# Fitting a Minibinder to DsrE

How does a small protein hold a surface that is part strand and part helix? This site on the bacterial sulfur reduction protein DsrE mixes backbone hydrogen-bonding groups, hydrophobic side chains and charges. A binder has to replace the water around all of them with suitable partners.

The target sequence was: MNPQVLFIIEGDPRASAKPAEAVRIAAGVGTWKKTDISVYLRDAGVLALSEYADEFVDEDNYTRYFPIVGGFGRPIYVQKDAALLKEVGDSPLKFEEIDDAQLAVLCAQSKYVLRF

The starting minibinder, 79 residues long, was: SMTKKEKLKKALKKEFGVSDKEFDKAYKKAKENEGKLTVDIDLDNPEDIAVLVILLFLLNSGESPEEIVKKLKAEIKKQ

Folding the sequences together gives this model.
């Protein structure tokens, strides 16, 4: 059973390269097949799901790598009722909204929680 | 003969420029929180890269320190 690591992404993809870097690392490490990677998006980080990425810093990282994360056998998790979710459109990624109690369960299941 | 810890320190210095002081702080942080750790990661900060590498090394006990460091470096350099 592989250890589980949770990536939390909070940064605005329009303002910083940091969310794109996190997605790239999550995809890369997850393909090593020795660590089960989960991703949780909150605040402005929910925009990383957007079909409208033309204003994102390093936007090709999302098109190249986020689908790989989406293929790890778990949904991408997002902050329930995040205000900016209405801005993501018809995201090509399967995601699941979770509240803080569900996030706490996910954190408890994870060996490490990394915030980018 | 070097320990795995010493090999990891040497590889991180070589590949990411992590100083001995930065490594020692990162290693202590990772070991103190082994099992459950919420860690802020800034990939522009050598100490944070070291924390990330150390955590991944501790989780993937079958790989050498040099292999883990090089694999992560390759992932960070993708664009």

All structures and binding effects here were computed, and none was measured. Each variant was built on the best design so far, which we will call the reference, and mutations always belong to the binder.

## The loop after helix 3

Variant E63→A behaved as a binder roughly equivalent to the reference in predicted binding. The loop glutamate had formed a salt bridge with target K34, whereas alanine made no steady contact; elsewhere, binder E34 came to rest on target Y112. The bridge appeared dispensable, as ion pairs competing with water often are. The starting design remained the reference.

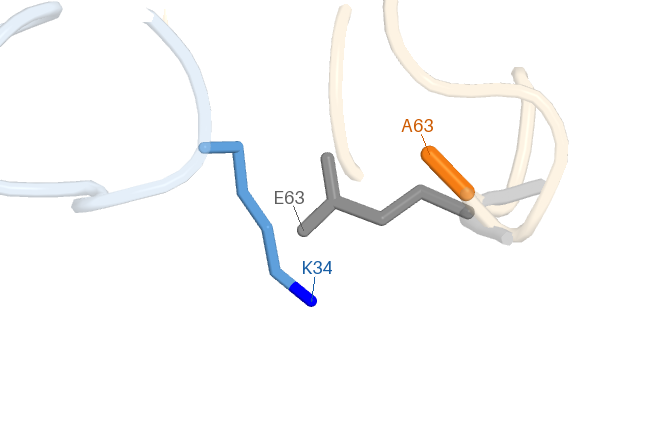
E63→A beside target K34, with the old side chain gray, the new one orange and target residues blue. In every panel, a dashed line is a polar contact in that particular model; the text counts only contacts that most of the models share.

## Helix 3 and the strand-pairing loop

L52→F/L55→Q, when placed in the reference, shifted predicted binding very unfavorably. In helix 3, L52 had grazed target I25 and L114, and L55 had leaned on target Y112. Neither replacement kept a steady contact, and the binder adopted a different pose. Added bulk at 52, added polarity at 55, or both could have been responsible.

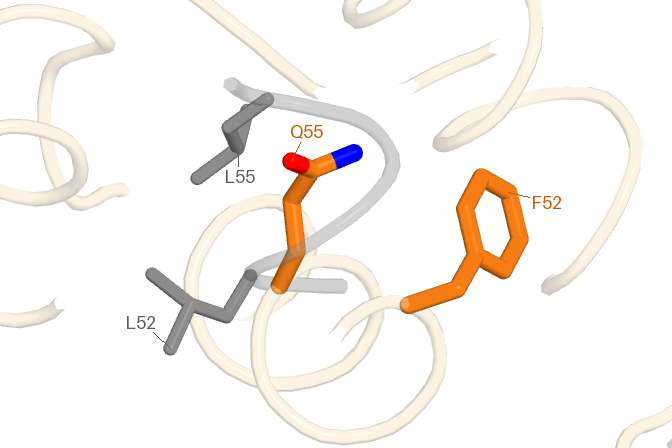
L52→F/L55→Q, with the old binder laid onto the new pose and no target residue near enough to draw.

Carrying T38→I/L56→I, the binder was essentially unchanged in predicted binding. I56 in helix 3 met target V29 and W32, just as leucine had. In the loop that pairs with the target's strand, I38 kept threonine's contact with target V113 but dropped R115. Gains and losses elsewhere may have balanced, and the pair was not kept.

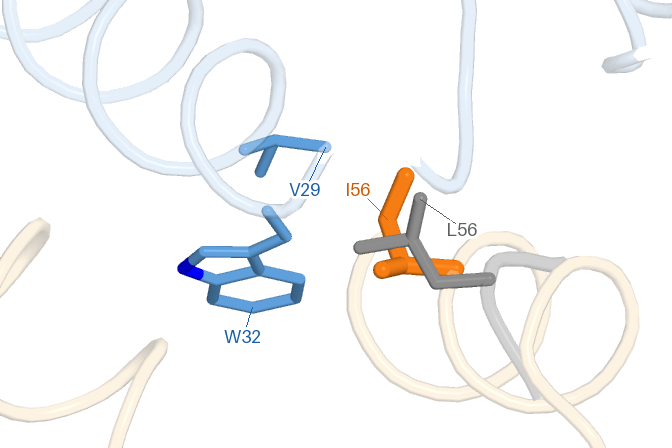
L56→I with target V29 and W32.

Once L52→V was introduced, the modelled interaction weakened sharply. Only leucine's glancing contacts with target I25 and L114 disappeared, and binder L43 even gained contact with I25. The contacts hardly explain so large a loss; perhaps L52 supported the binder's own fold.

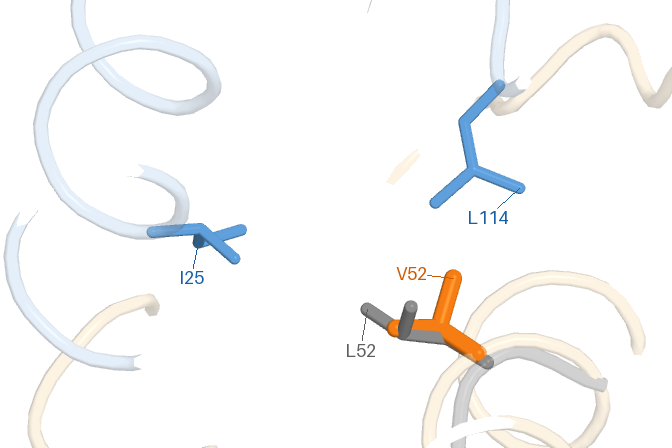
L52→V with target I25 and L114.

Against the reference, L55→K likely lost on binding, by a wide computed margin. Leucine had rested against target Y112, but with lysine the binder could not be placed reliably. A plausible reason is the cost of bringing a charge into a hydrophobic contact.

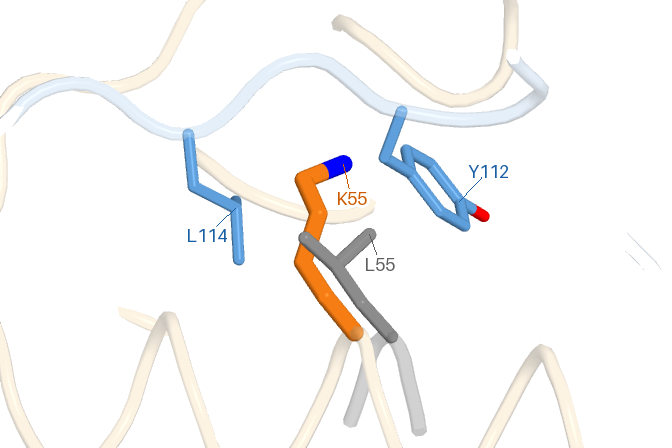
L55→K with target Y112 and L114.

## Helices 3 and 4 and the flanking loops

Variant L72→M behaved as a greatly improved binder in the prediction and became the reference. This helix 4 position switched partners from target I25 to W32, and methionine's flexible, polarizable side chain may have suited the indole ring. The effects also spread: binder A30 and E34 engaged target Y112, while L56 left target W32 and L37 lost its backbone hydrogen bond to target V113.

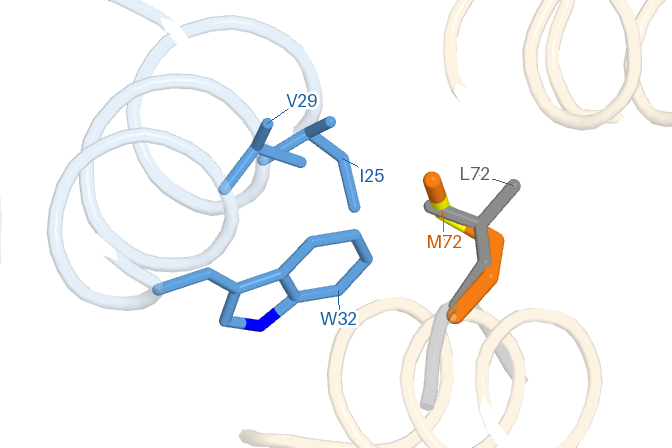
L72→M with target I25, V29 and W32.

L56→D/L59→V, placed in this new reference, shifted predicted binding far in the unfavorable direction. On helix 3, L56 had touched target V29, and L59 had nestled among target P3, K111 and Y112. Afterward, no dependable pose emerged. Burying a carboxylate is a likely problem, although the shorter valine may have contributed.

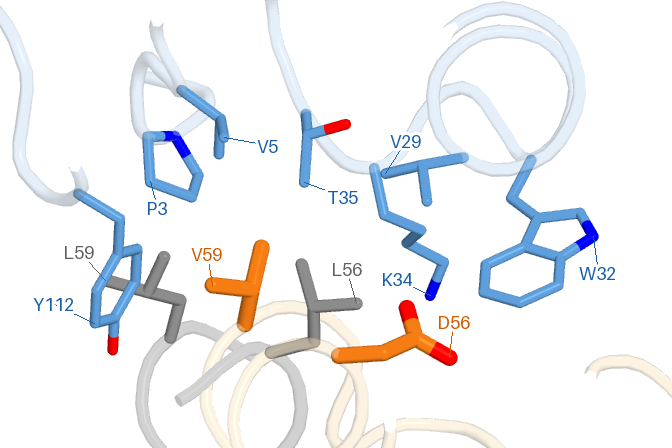
L56→D/L59→V amid target residues including P3, V29, W32 and Y112.

Carrying K78→G, the binder was severely impaired in predicted binding. Near the C terminus, lysine had lain against target R24 and Y65 and made a backbone hydrogen bond to R24. Glycine only brushed that arginine. Lysine's long hydrocarbon stem probably supplied useful packing, and glycine may also have loosened the tail.

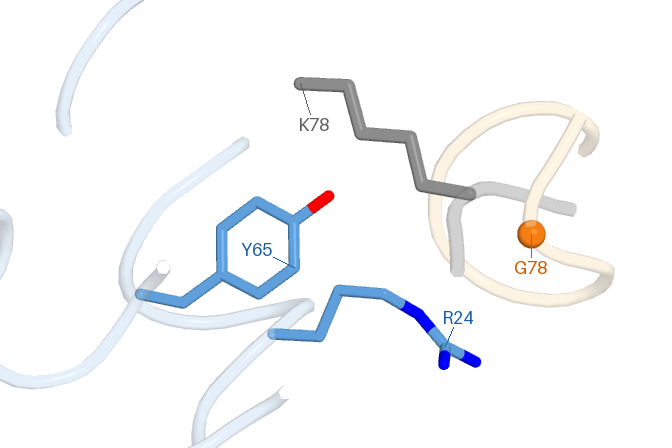
K78→G with target R24 and Y65.

Once E34→P/E75→L was introduced, the computed interaction persisted almost unaltered, and the reference stayed. Loop position 34 traded packing against target K111 and Y112 for a backbone hydrogen bond to K111. In helix 4, L75 gave up glutamate's packing and hydrogen bond with target W32 but reached target I25. These exchanges may have offset each other.

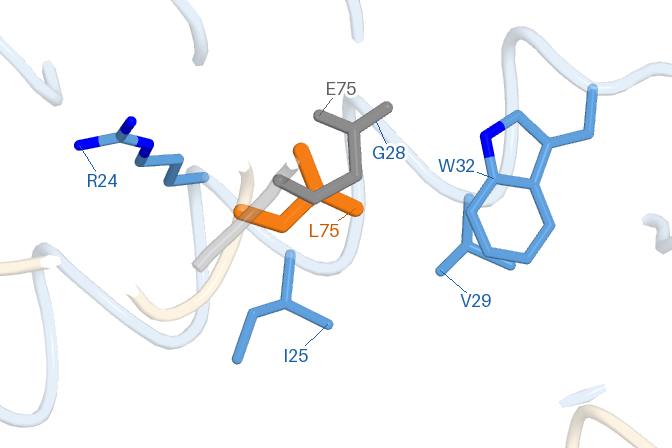
E75→L with target R24, I25, G28, V29 and W32.

Against the reference, D44→N/L59→K was predicted to lose heavily on binding. Loop residue D44 had formed a salt bridge with target K18 while sitting near the like charge of target E21, and L59 had contacted target P3, K111 and Y112. The variant found no convincing placement. Removing the bridge or putting a positive charge beside target K111 could each have hurt.

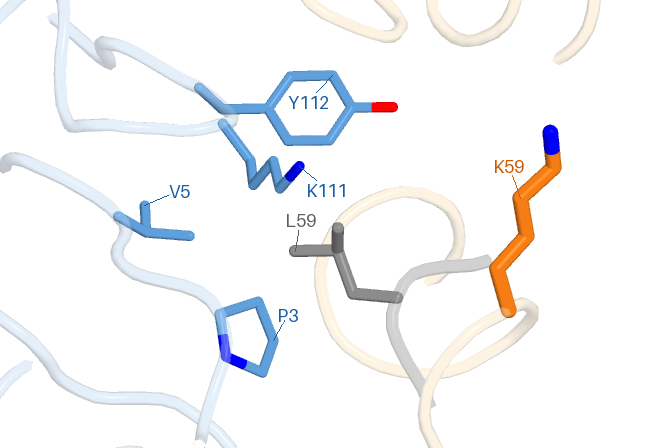
L59→K laid onto the earlier design's pose, with target P3, V5, K111 and Y112.

Variant E34→D/K71→V behaved as a badly compromised binder in the calculation. V71 in helix 4 still touched target W32, as lysine had, but D34 lost hold of target K111 and Y112, and neighboring backbone hydrogen bonds rearranged. The shorter acid may have unsettled the loop, though neither mutation was tested alone.

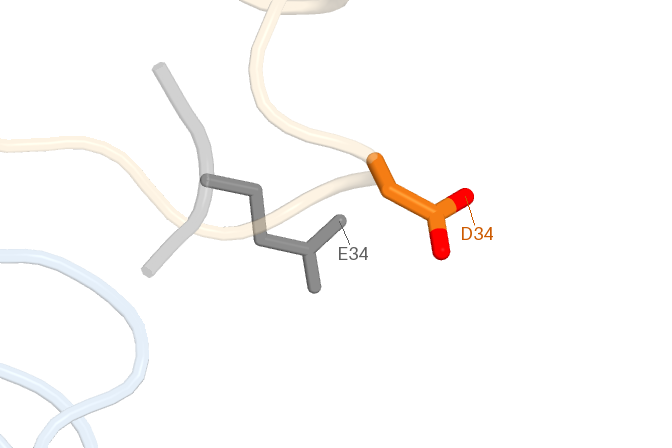
E34→D, with the old binder laid onto the new pose and no target residue within drawing range.

## Along the target's last strand

T38→V/V39→I, when placed in the reference, shifted predicted binding favorably, and both mutations were carried forward. V38 retained threonine's contacts with target V113 and R115. I39 preserved the backbone hydrogen bonds to those residues and the packing against target L114, while adding target Y112. Together, the mutations plausibly buried more hydrophobic surface around an intact backbone pairing.

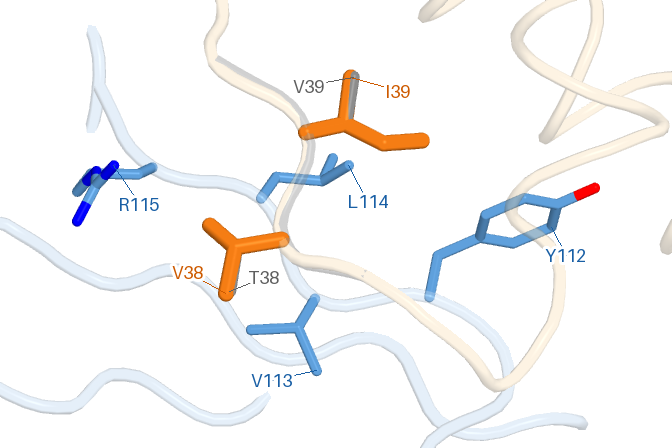
T38→V/V39→I with target Y112, V113, L114 and R115.

## Around target W32

Carrying K25→E/E75→A, the binder was impaired in predicted binding relative to the updated reference. Position 25, in helix 2, made no steady target contact in either form. A75 kept the backbone hydrogen bond to target R24 but lost the packing against target G28 and W32, along with the hydrogen bond to W32. That made position 75 the likelier cause.

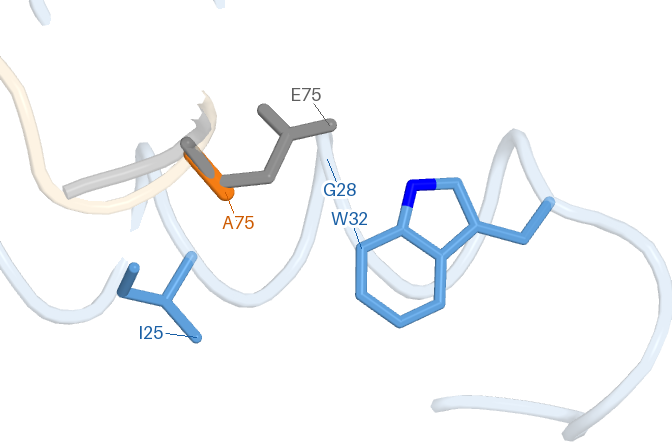
E75→A from the double variant, with target I25, G28 and W32.

Once E75→A was introduced alone, the modelled interaction again weakened. The same side-chain contacts vanished, and binder I68 and K78 again lost target W32 and Y65, respectively. This mutation was thus enough to cause a loss. Since leucine had been tolerated in an earlier pair, side-chain reach may have mattered more here than charge.

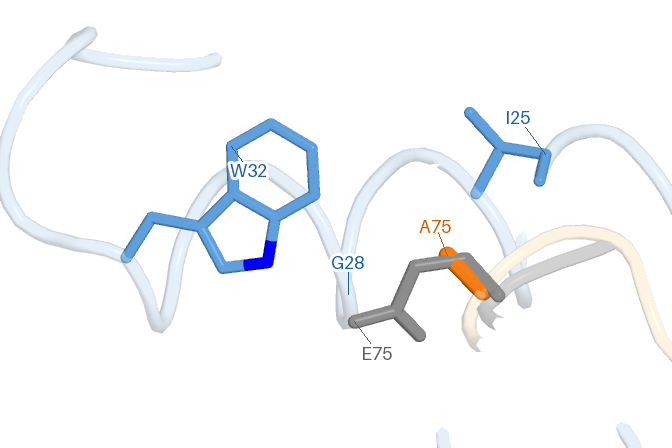
E75→A alone, with target I25, G28 and W32.

## Helix 3 against target Y112

Against the reference, L55→V likely tied on computed binding and was not kept. Valine held target Y112 but let go of L114, while binder L56 replaced I68 among the contacts of target W32. A smaller hydrophobic residue apparently sufficed.

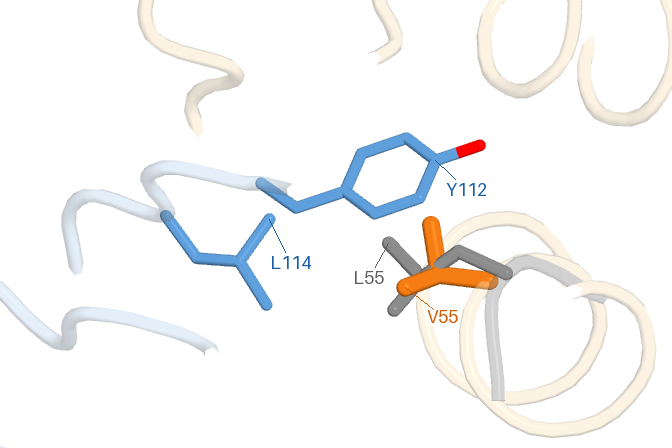
L55→V with target Y112 and L114.

Variant L59→A/E75→A behaved as a compromised binder in the prediction. A75 shed the same contacts as before. A59 lost target P3 and K111, kept Y112 and gained a backbone hydrogen bond to target T35. The outcome resembled that of E75→A alone, so no separate cost of L59→A was evident.

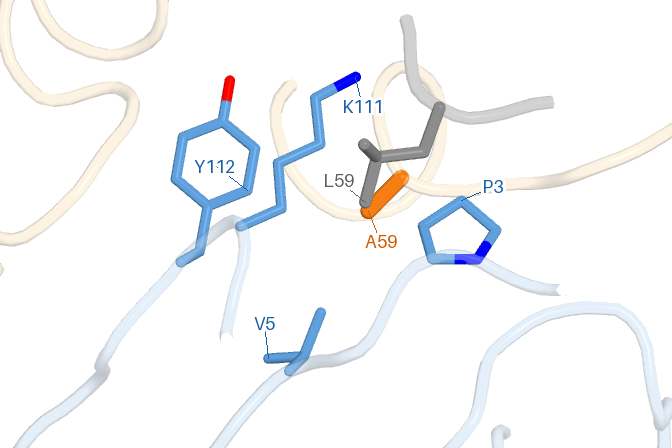
L59→A with target P3, V5, K111 and Y112.

L55→I left predicted binding about where it was, and the reference stood. Like valine, isoleucine kept target Y112 and lost L114. Set beside the lysine and glutamine variants, this suggested that hydrophobicity mattered more at 55 than exact shape.

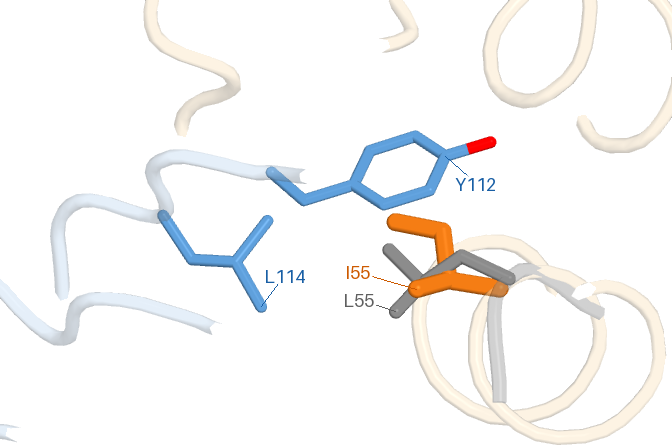
L55→I with target Y112 and L114.

Carrying L59→A/N60→S, the binder was greatly impaired in predicted binding. A59 again lost target P3 and K111. In the adjoining loop, N60 had rested on target K34 and hydrogen-bonded to T35, whereas serine only skimmed them. Binder E75 also disengaged from target W32. Shortening both neighbors may have disturbed the wider interface, but serine's own share remained unresolved.

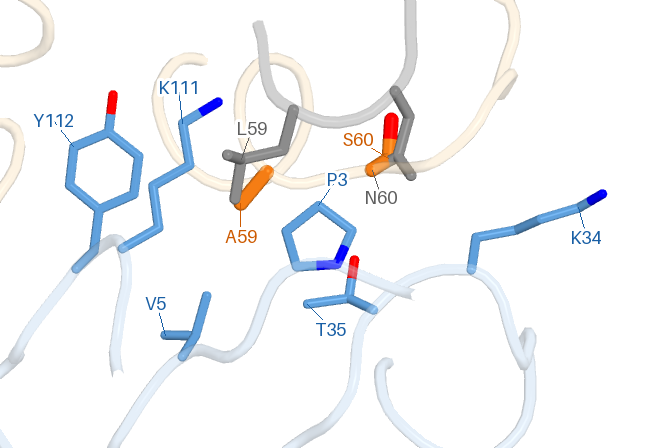
L59→A/N60→S with target residues including P3, K34, T35 and Y112.

## The whole interface

The best design carried T38→V/V39→I/L72→M. It was predicted to bind far better than the start, with a confidently modelled interface.

Its sequence was: SMTKKEKLKKALKKEFGVSDKEFDKAYKKAKENEGKLVIDIDLDNPEDIAVLVILLFLLNSGESPEEIVKKMKAEIKKQ

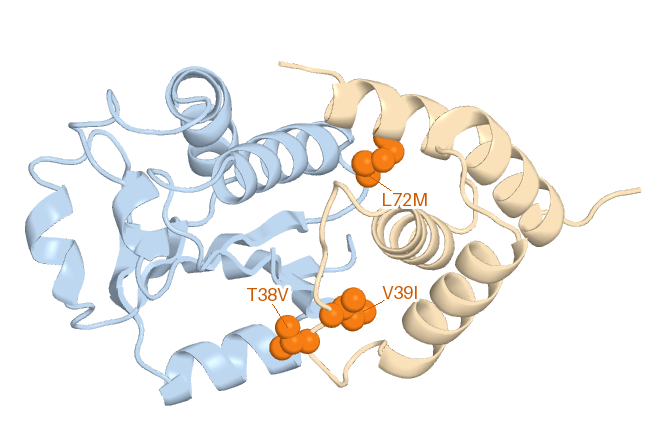
The final complex, with the target pale blue, the binder pale orange and the side chains of T38→V/V39→I/L72→M as orange spheres.

So what did this target want? Along its strand, the predictions favored backbone pairing from binder positions 39 and 41 to target V113 and R115, with branched hydrophobic side chains at 38 and 39. Nearby, binder acids at 40, 42 and 44 faced target R115 and K18, though none was tested alone.

On helix 3, they favored leucine at 52 and an aliphatic residue at 55 against target Y112; less directly, they supported keeping hydrophobic residues at 56 and 59 and asparagine at 60. Across the target's helices, they favored methionine at 72 against target W32, more reach than alanine at 75, and lysine at 78 against target R24 and Y65.

The changes to avoid, by these predictions, were charges on the hydrophobic face of helix 3, the shorter side chains tried at 52, 75 and 78, and trimming 34 with 71 or 59 with 60.